Q: The target is a cytochrome c domain-containing protein from Terriglobia.

Target sequence: MRLWHLTLPVLAAGLLYGQPQKPVEGGETIYRQRCGGCHGLDGKAQTAIGKKEGMRDLTSADVQKESDTQLTRTIANGRGRMPAYEMILGDERIKAVVGYIREMKQ

Starting minibinder: SLEKEIEKALEKLKDPENFQIDYNQFYELVIVNGKKGKISKSEMKELLKKLIEITEIYRDELAESEEMREIANFNIEELKKEVAQ

Predicted structure:
């Protein structure tokens, strides 16, 4: 019957759980929720809080030259008024945020 | 005590000047202590519902930029999903 031929190729997709996730997927959403209020939606820290508190411009060369490991640890552990995100987000979501921050080039 | 820390964190949220910082600190306090078992799931949900209400007031009455209102909306929608879990 014609219907049996339509089901087989699609079911192979059900074993995709081992495929790598793009580090940016989810990162933009998380950034907007958790980071944008202080660092700005564009990362430039030109919000009222960003200017008042001297928040880092995430698009700057100083931030962008830090390693992924350094940025990940800063977000995971928190710093000053930035909360520790390790328990809130977990390692993979923090890495996704770092990937999104890397897209914020000057 | 933890109850007093929560009360202090809630009180800070009434001042819009540092809202996002105080929001993040309150959220961290609730989630971390919930995962440590110091706050029950029912208590976590109640506190997150209070955070929704406070964030809605901030969005509608206190936020002074469109950017801050947009971020507040994202936070409200995410909190609603968490409470529904």
């Amino acid at each position: 019957m014609r219907l049996w031929h339509l089901t087989l190729p699609v079911l192979a997709a059900g074993l995709l759980y081992g495929q790598p996730q793009k580090p940016v997927e989810g990162g933009e959403t998380i950034y907007r929720q958790r980071c944008g209020g202080c660092h700005g939606l564009d990362g430039k820290a030109q919000t009222a809080i960003g200017k008042k508190e001297g928040m880092r411009d995430l698009t700057s060369a100083d931030v962008q030259k830090e390693s992924d490991t350094q940025l990940t640890r800063t977000i995971a552990n928190g710093r000053g008024r930035m909360p520790a995100y390790e328990m809130i987000l977990g390692d993979e979501r923090i890495k996704a945020v770092v990937g999104y921050i890397r897209e914020m080039k000057q | 005590s933890l109850e007093k820390e929560i009360e202090k964190a809630l009180e800070k949220l009434k001042d819009p000047e540092n809202f996002q910082i105080d929001y993040n600190q309150f959220y961290e306090l609730v989630i971390v202590n919930g995962k440590k078992g110091k706050i029950s799931k029912s208590e976590m949900k109640e506190l997150l519902k209070k955070l929704i209400e406070i964030t809605e007031i901030y969005r509608d009455e206190l936020a002074e930029s469109e950017e801050m209102r947009e971020i507040a909306n994202f936070n409200i929608e995410e909190l609603k999903k968490e409470v529904a879990q």

Every structure and binding outcome here comes from computation, not measurement.

For the first step, what's the verdict on changing the binder's Ile21 to Arg and Ile71 to Ser?

A: Unfavourable, with far weaker predicted binding. Ile21 rests against the target's Ile49, Glu53 and Arg81, and Ile71 against its Gly36 and Leu41. The variant cannot be placed reliably, so its contacts are unknown, but polar side chains plausibly spoil that nonpolar packing. The starting sequence remains the working design.

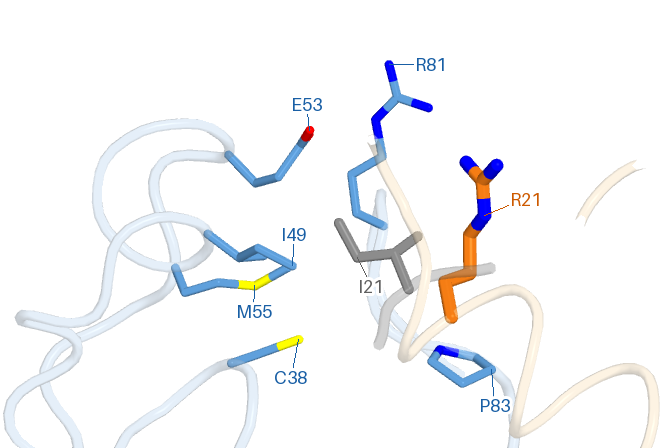
Ile21 to Arg, with the old side chain gray, the new one orange, and target residues including Ile49, Glu53 and Arg81 blue. Throughout, dashed lines are the polar contacts of just the one model drawn; the text counts only contacts that most of the models share.

Q: Suppose Ile21 to Gln and Phe74 to Glu were present. Would this be a poorer binder?

A: Yes, it is predicted to be poorer. Ile21 sits on helix 2, while Phe74, on helix 4, lies against the target's Arg32. Glutamate might seem a natural partner for arginine, but no dependable complex emerges. Losing hydrophobic surface at either position could be responsible.

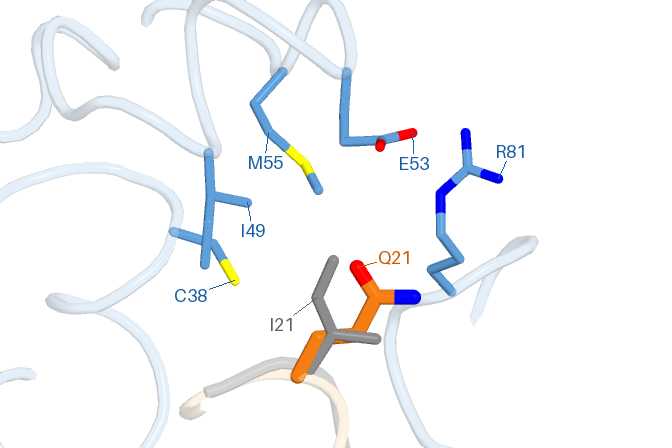
Ile21 to Gln, overlaid on the earlier pose near target Ile49, Glu53 and Arg81.

Q: With Gln20 to Met and Tyr27 to Phe, does the binder become less sticky toward the target?

A: No, it is predicted to be stickier, and both helix 2 substitutions enter the working design. Gln20 touches target Gly37 and Cys38, whereas Met20 touches only Gly37. Phe27 gives up tyrosine's hydrogen bond to target Arg34 but still lies against that residue and Ile88. The salt bridge to Arg34 passes from the binder's Glu82 to Glu78, and its Lys35 loses packing with target Met87. Less polar side chains may be easier to bury here, though neither substitution can be credited alone.

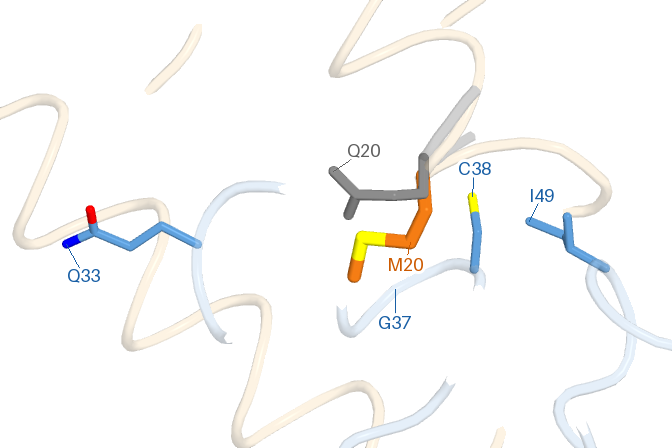
Gln20 to Met beside target Gly37 and Cys38.

Q: What's the verdict on Met20 to Tyr with Glu67 to Phe?

A: Unfavourable: computed binding is much weaker, with no trustworthy placement. Glu67, on helix 4, leans on target Leu41 and hydrogen-bonds to its backbone, a bond phenylalanine's side chain cannot make. Tyrosine may also be too bulky where Met20 meets target Gly37.

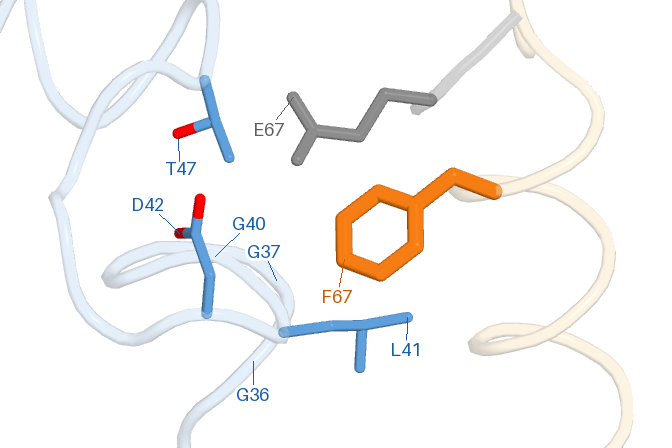
Glu67 to Phe near target Gly40, Leu41 and Asp42.

Q: Suppose the binder carried Lys35 to Ser and Phe74 to His. Would it be poorer?

A: Yes, poorer in the prediction, and its position on the target is uncertain. Serine is probably too short for Lys35's hydrogen bond to the backbone of target Met87, and histidine offers target Arg32 a smaller, more polar ring.

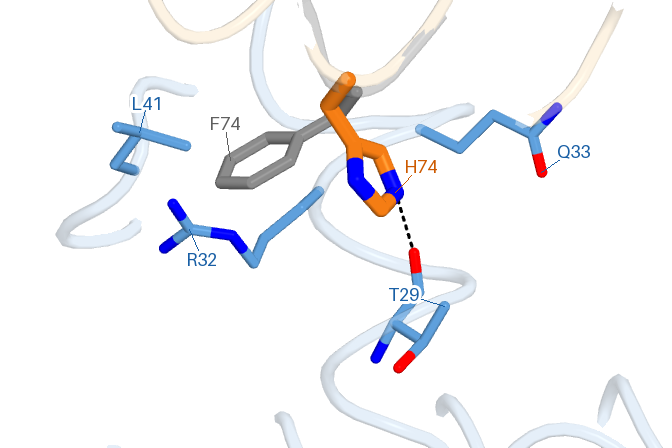
Phe74 to His near target Arg32, Gln33 and Leu41.

Q: Do Lys36 to Ile and Glu67 to Leu make it less sticky?

A: Yes, it is expected to be far less sticky. Lys36 normally touches target Met87, but the variant's contacts cannot be established. Leucine could in principle pack with target Leu41, so the missing hydrogen bond from Glu67 is a reasonable suspect.

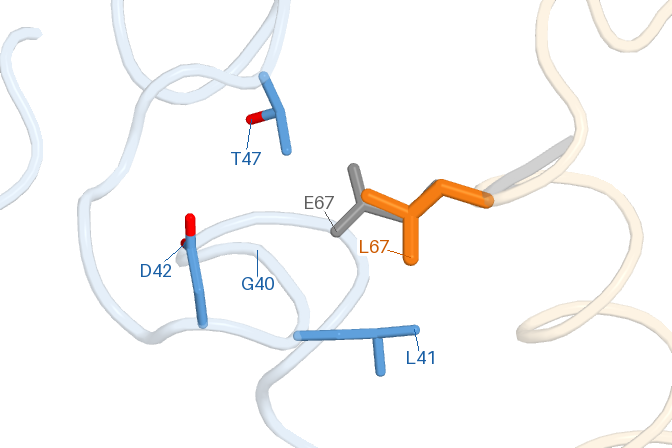
Glu67 to Leu, overlaid on the earlier pose near target Leu41 and Asp42.

Q: What's the verdict on Val32 to Leu with Glu70 to Ala?

A: Unfavourable, with weaker modelled binding. Leu32 meets target Met87 as valine does, but Ala70 loses glutamate's contact with target Leu41. The binder's Lys36 also leaves Met87, and its Glu78 loses the salt bridge to target Arg34. Binder Asn75 gains packing and a backbone hydrogen bond with target Gln33, apparently too little to compensate.

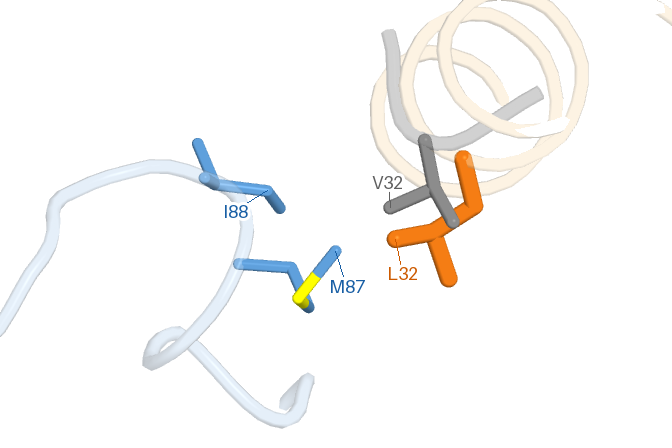
Val32 to Leu beside target Met87 and Ile88.

Q: Suppose Glu17 to Tyr and Glu78 to Phe were present. Would binding suffer?

A: Yes, the prediction is a poorer binder. Glu17, in a loop, forms a salt bridge with target Lys52, as Glu78 does with target Arg34. Tyr17 still touches Lys52 and Phe78 keeps contact with target Gln33, but both bridges vanish. Ring packing seems a poor replacement for charge pairing here.

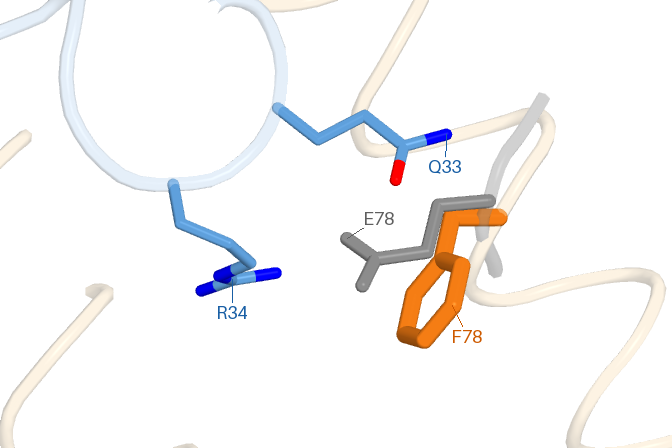
Glu78 to Phe beside target Gln33 and Arg34.

Q: With Asn18 to Tyr and Phe74 to Gln, is the binder less sticky?

A: Yes, less sticky as modelled. Loop residue 18 trades a hydrogen bond to target Lys52 for one to target Glu53, and its ring rests against both. Gln74, however, only grazes target Arg32 and Gln33. Neighbouring contacts shift too, but losing the Phe74 ring may outweigh any gain in the loop.

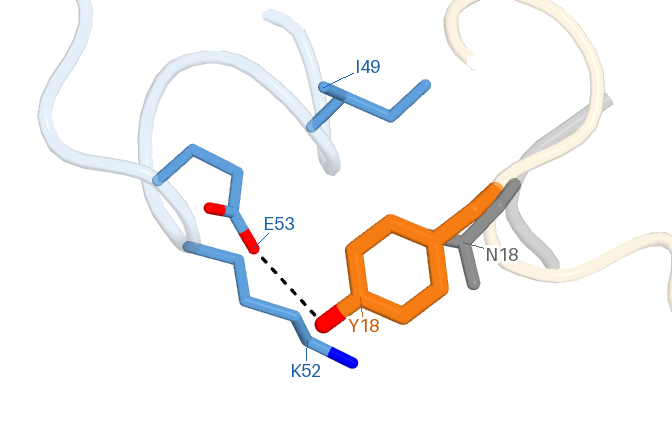
Asn18 to Tyr near target Ile49, Lys52 and Glu53.

Q: What's the verdict on Glu67 to His with Lys81 to Met?

A: Unfavourable: predicted binding falls sharply, and no reliable arrangement is found. The binder's Lys81 has no lasting contact with the target, so suspicion falls mainly on removing Glu67 and its bond to the backbone of target Leu41.

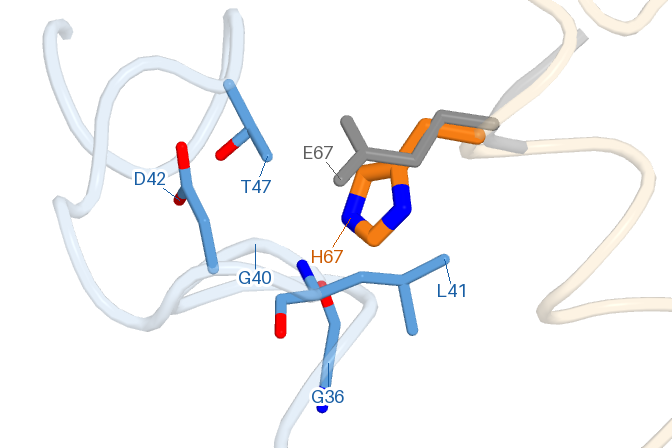
Glu67 to His, overlaid on the earlier pose near target Leu41 and Asp42.

Q: Suppose the step were Asn18 to Phe and Ile71 to Val. Would the binder be poorer?

A: No, it is predicted to be better, and the working design takes both. Phe18 loses the hydrogen bond to target Lys52 and only brushes the target's Ile49, Lys52, Glu53 and Arg81. Val71 keeps isoleucine's contacts with target Gly36, Gly37 and Leu41. The binder's Ile21 now reaches target Met55, although its Glu67 comes near the like-charged target Asp42. A smaller nonpolar residue may sit more comfortably against the glycines, but the contacts don't clearly explain the gain.

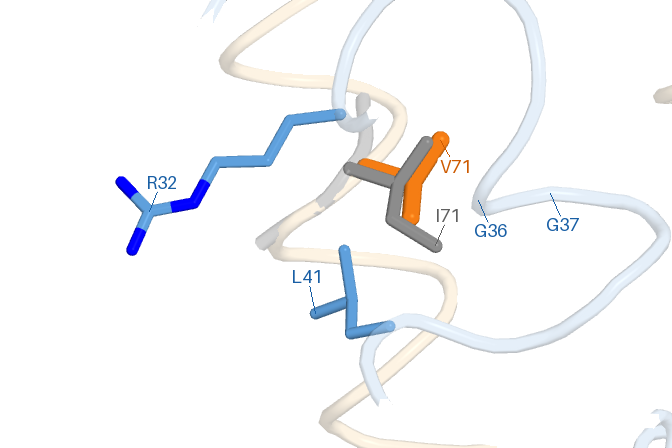
Ile71 to Val beside target Gly36, Gly37 and Leu41.

Q: Do Phe18 to Trp and Phe74 to Trp make it less sticky?

A: Yes, far less sticky in the prediction. Trp18 settles against target Lys52 and Glu53. Trp74 keeps target Arg32 but exchanges Leu41 for Gln33, and the binder's Ile21 loses target Met55. The larger rings may disturb the fit, though these modest shifts hardly account for so large a drop.

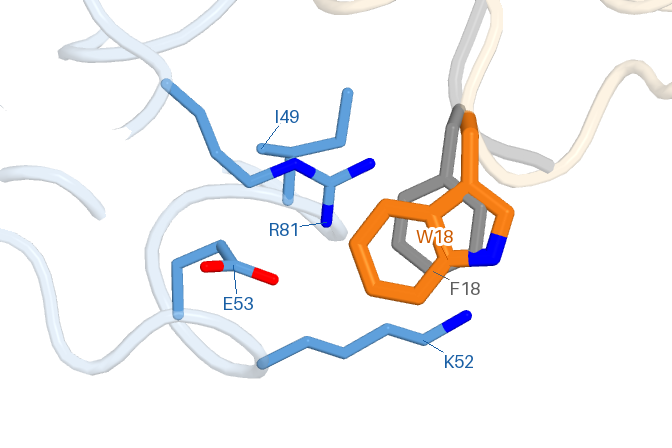
Phe18 to Trp near target Ile49, Lys52, Glu53 and Arg81.

Q: What's the verdict on Glu17 to Asp with Phe27 to Arg?

A: Unfavourable, with much weaker computed binding and no settled complex. Aspartate keeps the charge but has less reach toward target Lys52. Arg27 would put a positive charge beside target Arg34 and remove the ring covering target Ile88. Either could hurt.

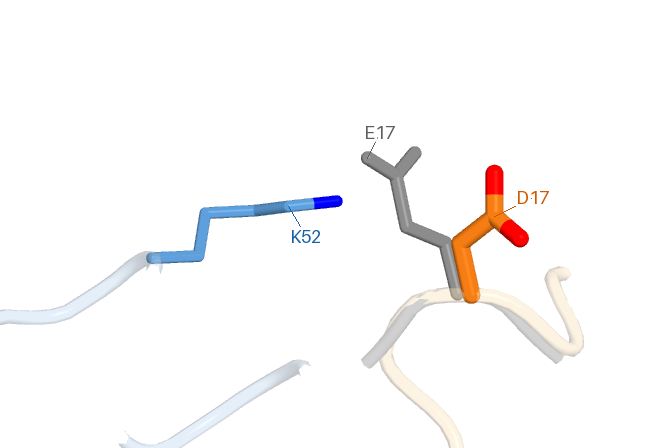
Glu17 to Asp, overlaid on the earlier pose beside target Lys52.

Q: Suppose Glu70 to Lys and Asn75 to Gln were present. Would this be a poorer binder?

A: No, a far better one by prediction, and both join the working design. Lys70 touches target Leu41 as glutamate does. Asn75 skims target Gln33 and Arg34, and Gln75 skims only Gln33. Elsewhere, the binder's Phe18 now rests on target Ile49. These small changes leave the size of the gain unexplained. A positive charge might ease repulsion around binder Glu67 and target Asp42, but no new salt bridge appears.

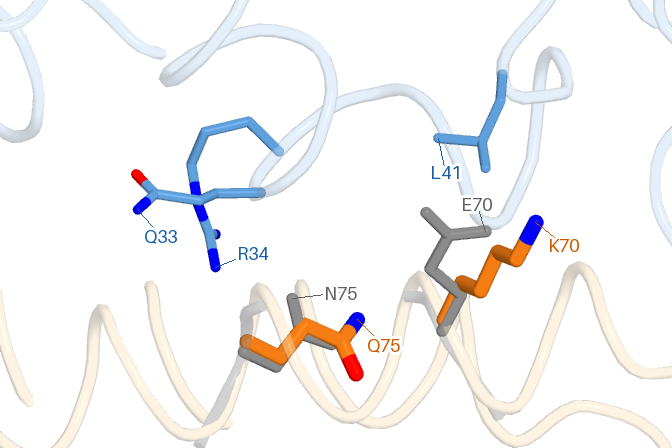
Glu70 to Lys and Asn75 to Gln near target Gln33, Arg34 and Leu41.

Q: With Met20 to Val and Ile21 to Glu, does it become less sticky?

A: Yes, it is expected to be much less sticky, and it cannot be positioned with confidence. Ile21 nestles among the target's Ile49, Glu53, Met55 and Arg81, where glutamate would probably bury a charge near Glu53. Valine may also fall short of Met20's contact with target Gly37.

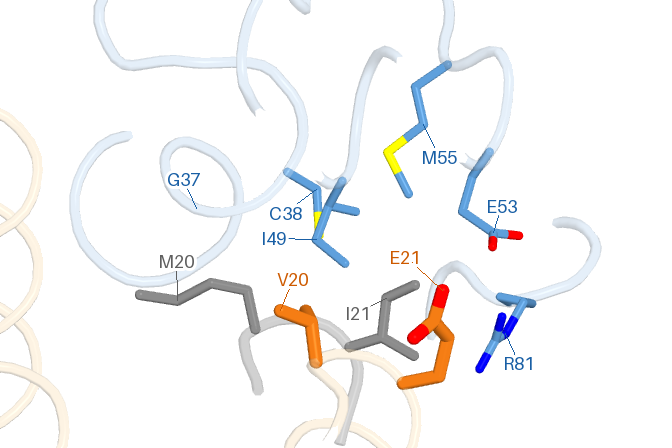
Met20 to Val and Ile21 to Glu, overlaid on the earlier pose near target Gly37, Ile49, Glu53 and Met55.

Q: What's the verdict on Glu17 to Tyr with Phe27 to Ser?

A: Unfavourable: modelled binding weakens. Tyr17 again replaces the salt bridge to target Lys52 with simple contact. Ser27 hydrogen-bonds to target Arg34 but lacks the ring's packing there and on Ile88. The binder's Glu28 loses its bond to the backbone of target Ala84, and its Lys35 loses packing with target Met87, suggesting a looser helix 2.

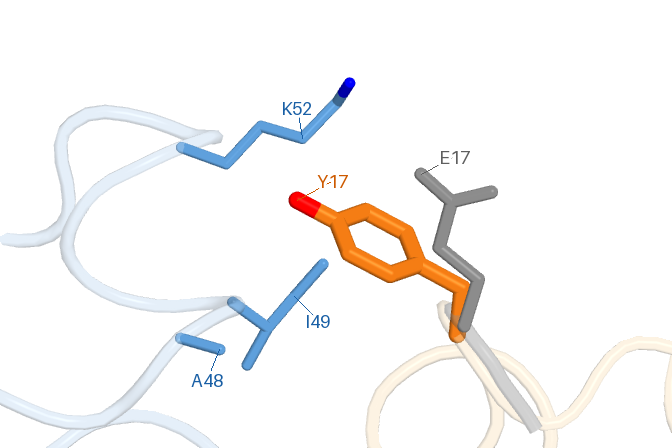
Glu17 to Tyr near target Ala48, Ile49 and Lys52.

Q: Suppose it carried Tyr23 to Lys and Glu67 to Ala. Would it be poorer?

A: Yes, far poorer as predicted, with no dependable placement. Tyr23 only grazes target Arg34, though lysine there could repel it. Alanine removes Glu67's hydrogen bond to target Leu41, consistent with the other losses involving this position.

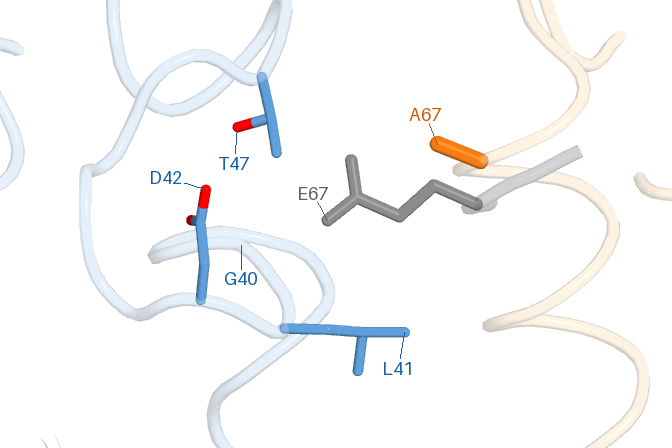
Glu67 to Ala near target Gly40, Leu41 and Asp42.

Q: Do Phe18 to Tyr and Gln25 to Asn make it less sticky?

A: No, it is predicted to be about equally sticky, so the working design stays as it is. Tyr18 keeps target Ile49, adds contact with Lys52 and Glu53, and hydrogen-bonds to the latter. Residue 25 hardly reaches target Arg81 either way. The new bond may merely repay the cost of displacing water.

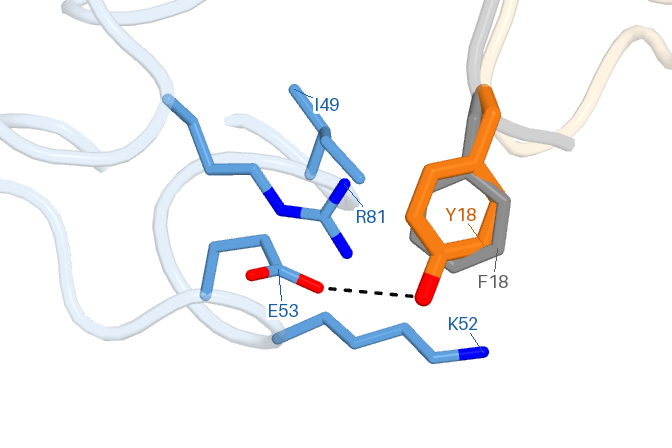
Phe18 to Tyr near target Ile49, Lys52 and Glu53.

Q: Which design comes out best?

A: The one combining Asn18 to Phe, Gln20 to Met, Tyr27 to Phe, Glu70 to Lys, Ile71 to Val and Asn75 to Gln. Its interface is confidently modelled, and it is predicted to bind far better than the start.

Final sequence: SLEKEIEKALEKLKDPEFFMIDYNQFFELVIVNGKKGKISKSEMKELLKKLIEITEIYRDELAESEEMRKVANFQIEELKKEVAQ

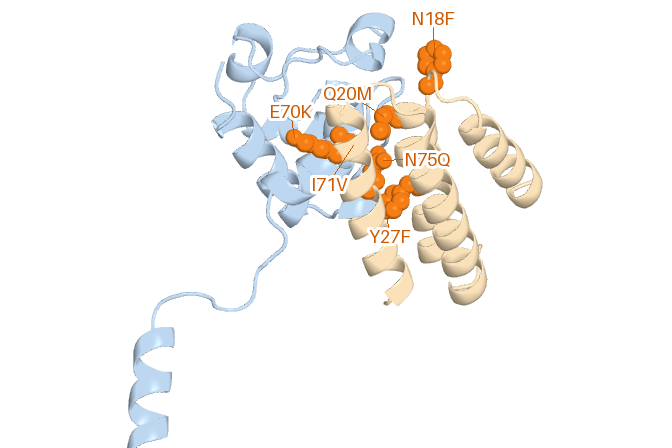
The final complex, with the target pale blue, the binder pale orange and side chains that differ from the start as orange spheres.

Q: What does this target want from a binder?

A: Substitutions come in pairs here, so single-position preferences are inferences. On helix 2, the predictions favour nonpolar side chains: Met20 against target Gly37, Ile21 beside target Ile49 and Met55, and Phe27 across target Arg34 and Ile88. The binder's Glu28 and Lys35 add hydrogen bonds to the target backbone at Ala84 and Met87. In the loop, they favour Glu17 paired with target Lys52, and Phe or Tyr at position 18.

On helix 4, they favour Glu67 bonded to the backbone of target Leu41, a compact Val71 over the target's glycines, Phe74 against target Arg32, and Glu78 paired with target Arg34. Lys70 together with Gln75 gives the largest predicted gain.

The predictions argue against replacing Glu67 or Phe74, putting strongly polar residues at 21, 27 or 71, trading salt bridges for aromatic rings, and enlarging both 18 and 74 to tryptophan.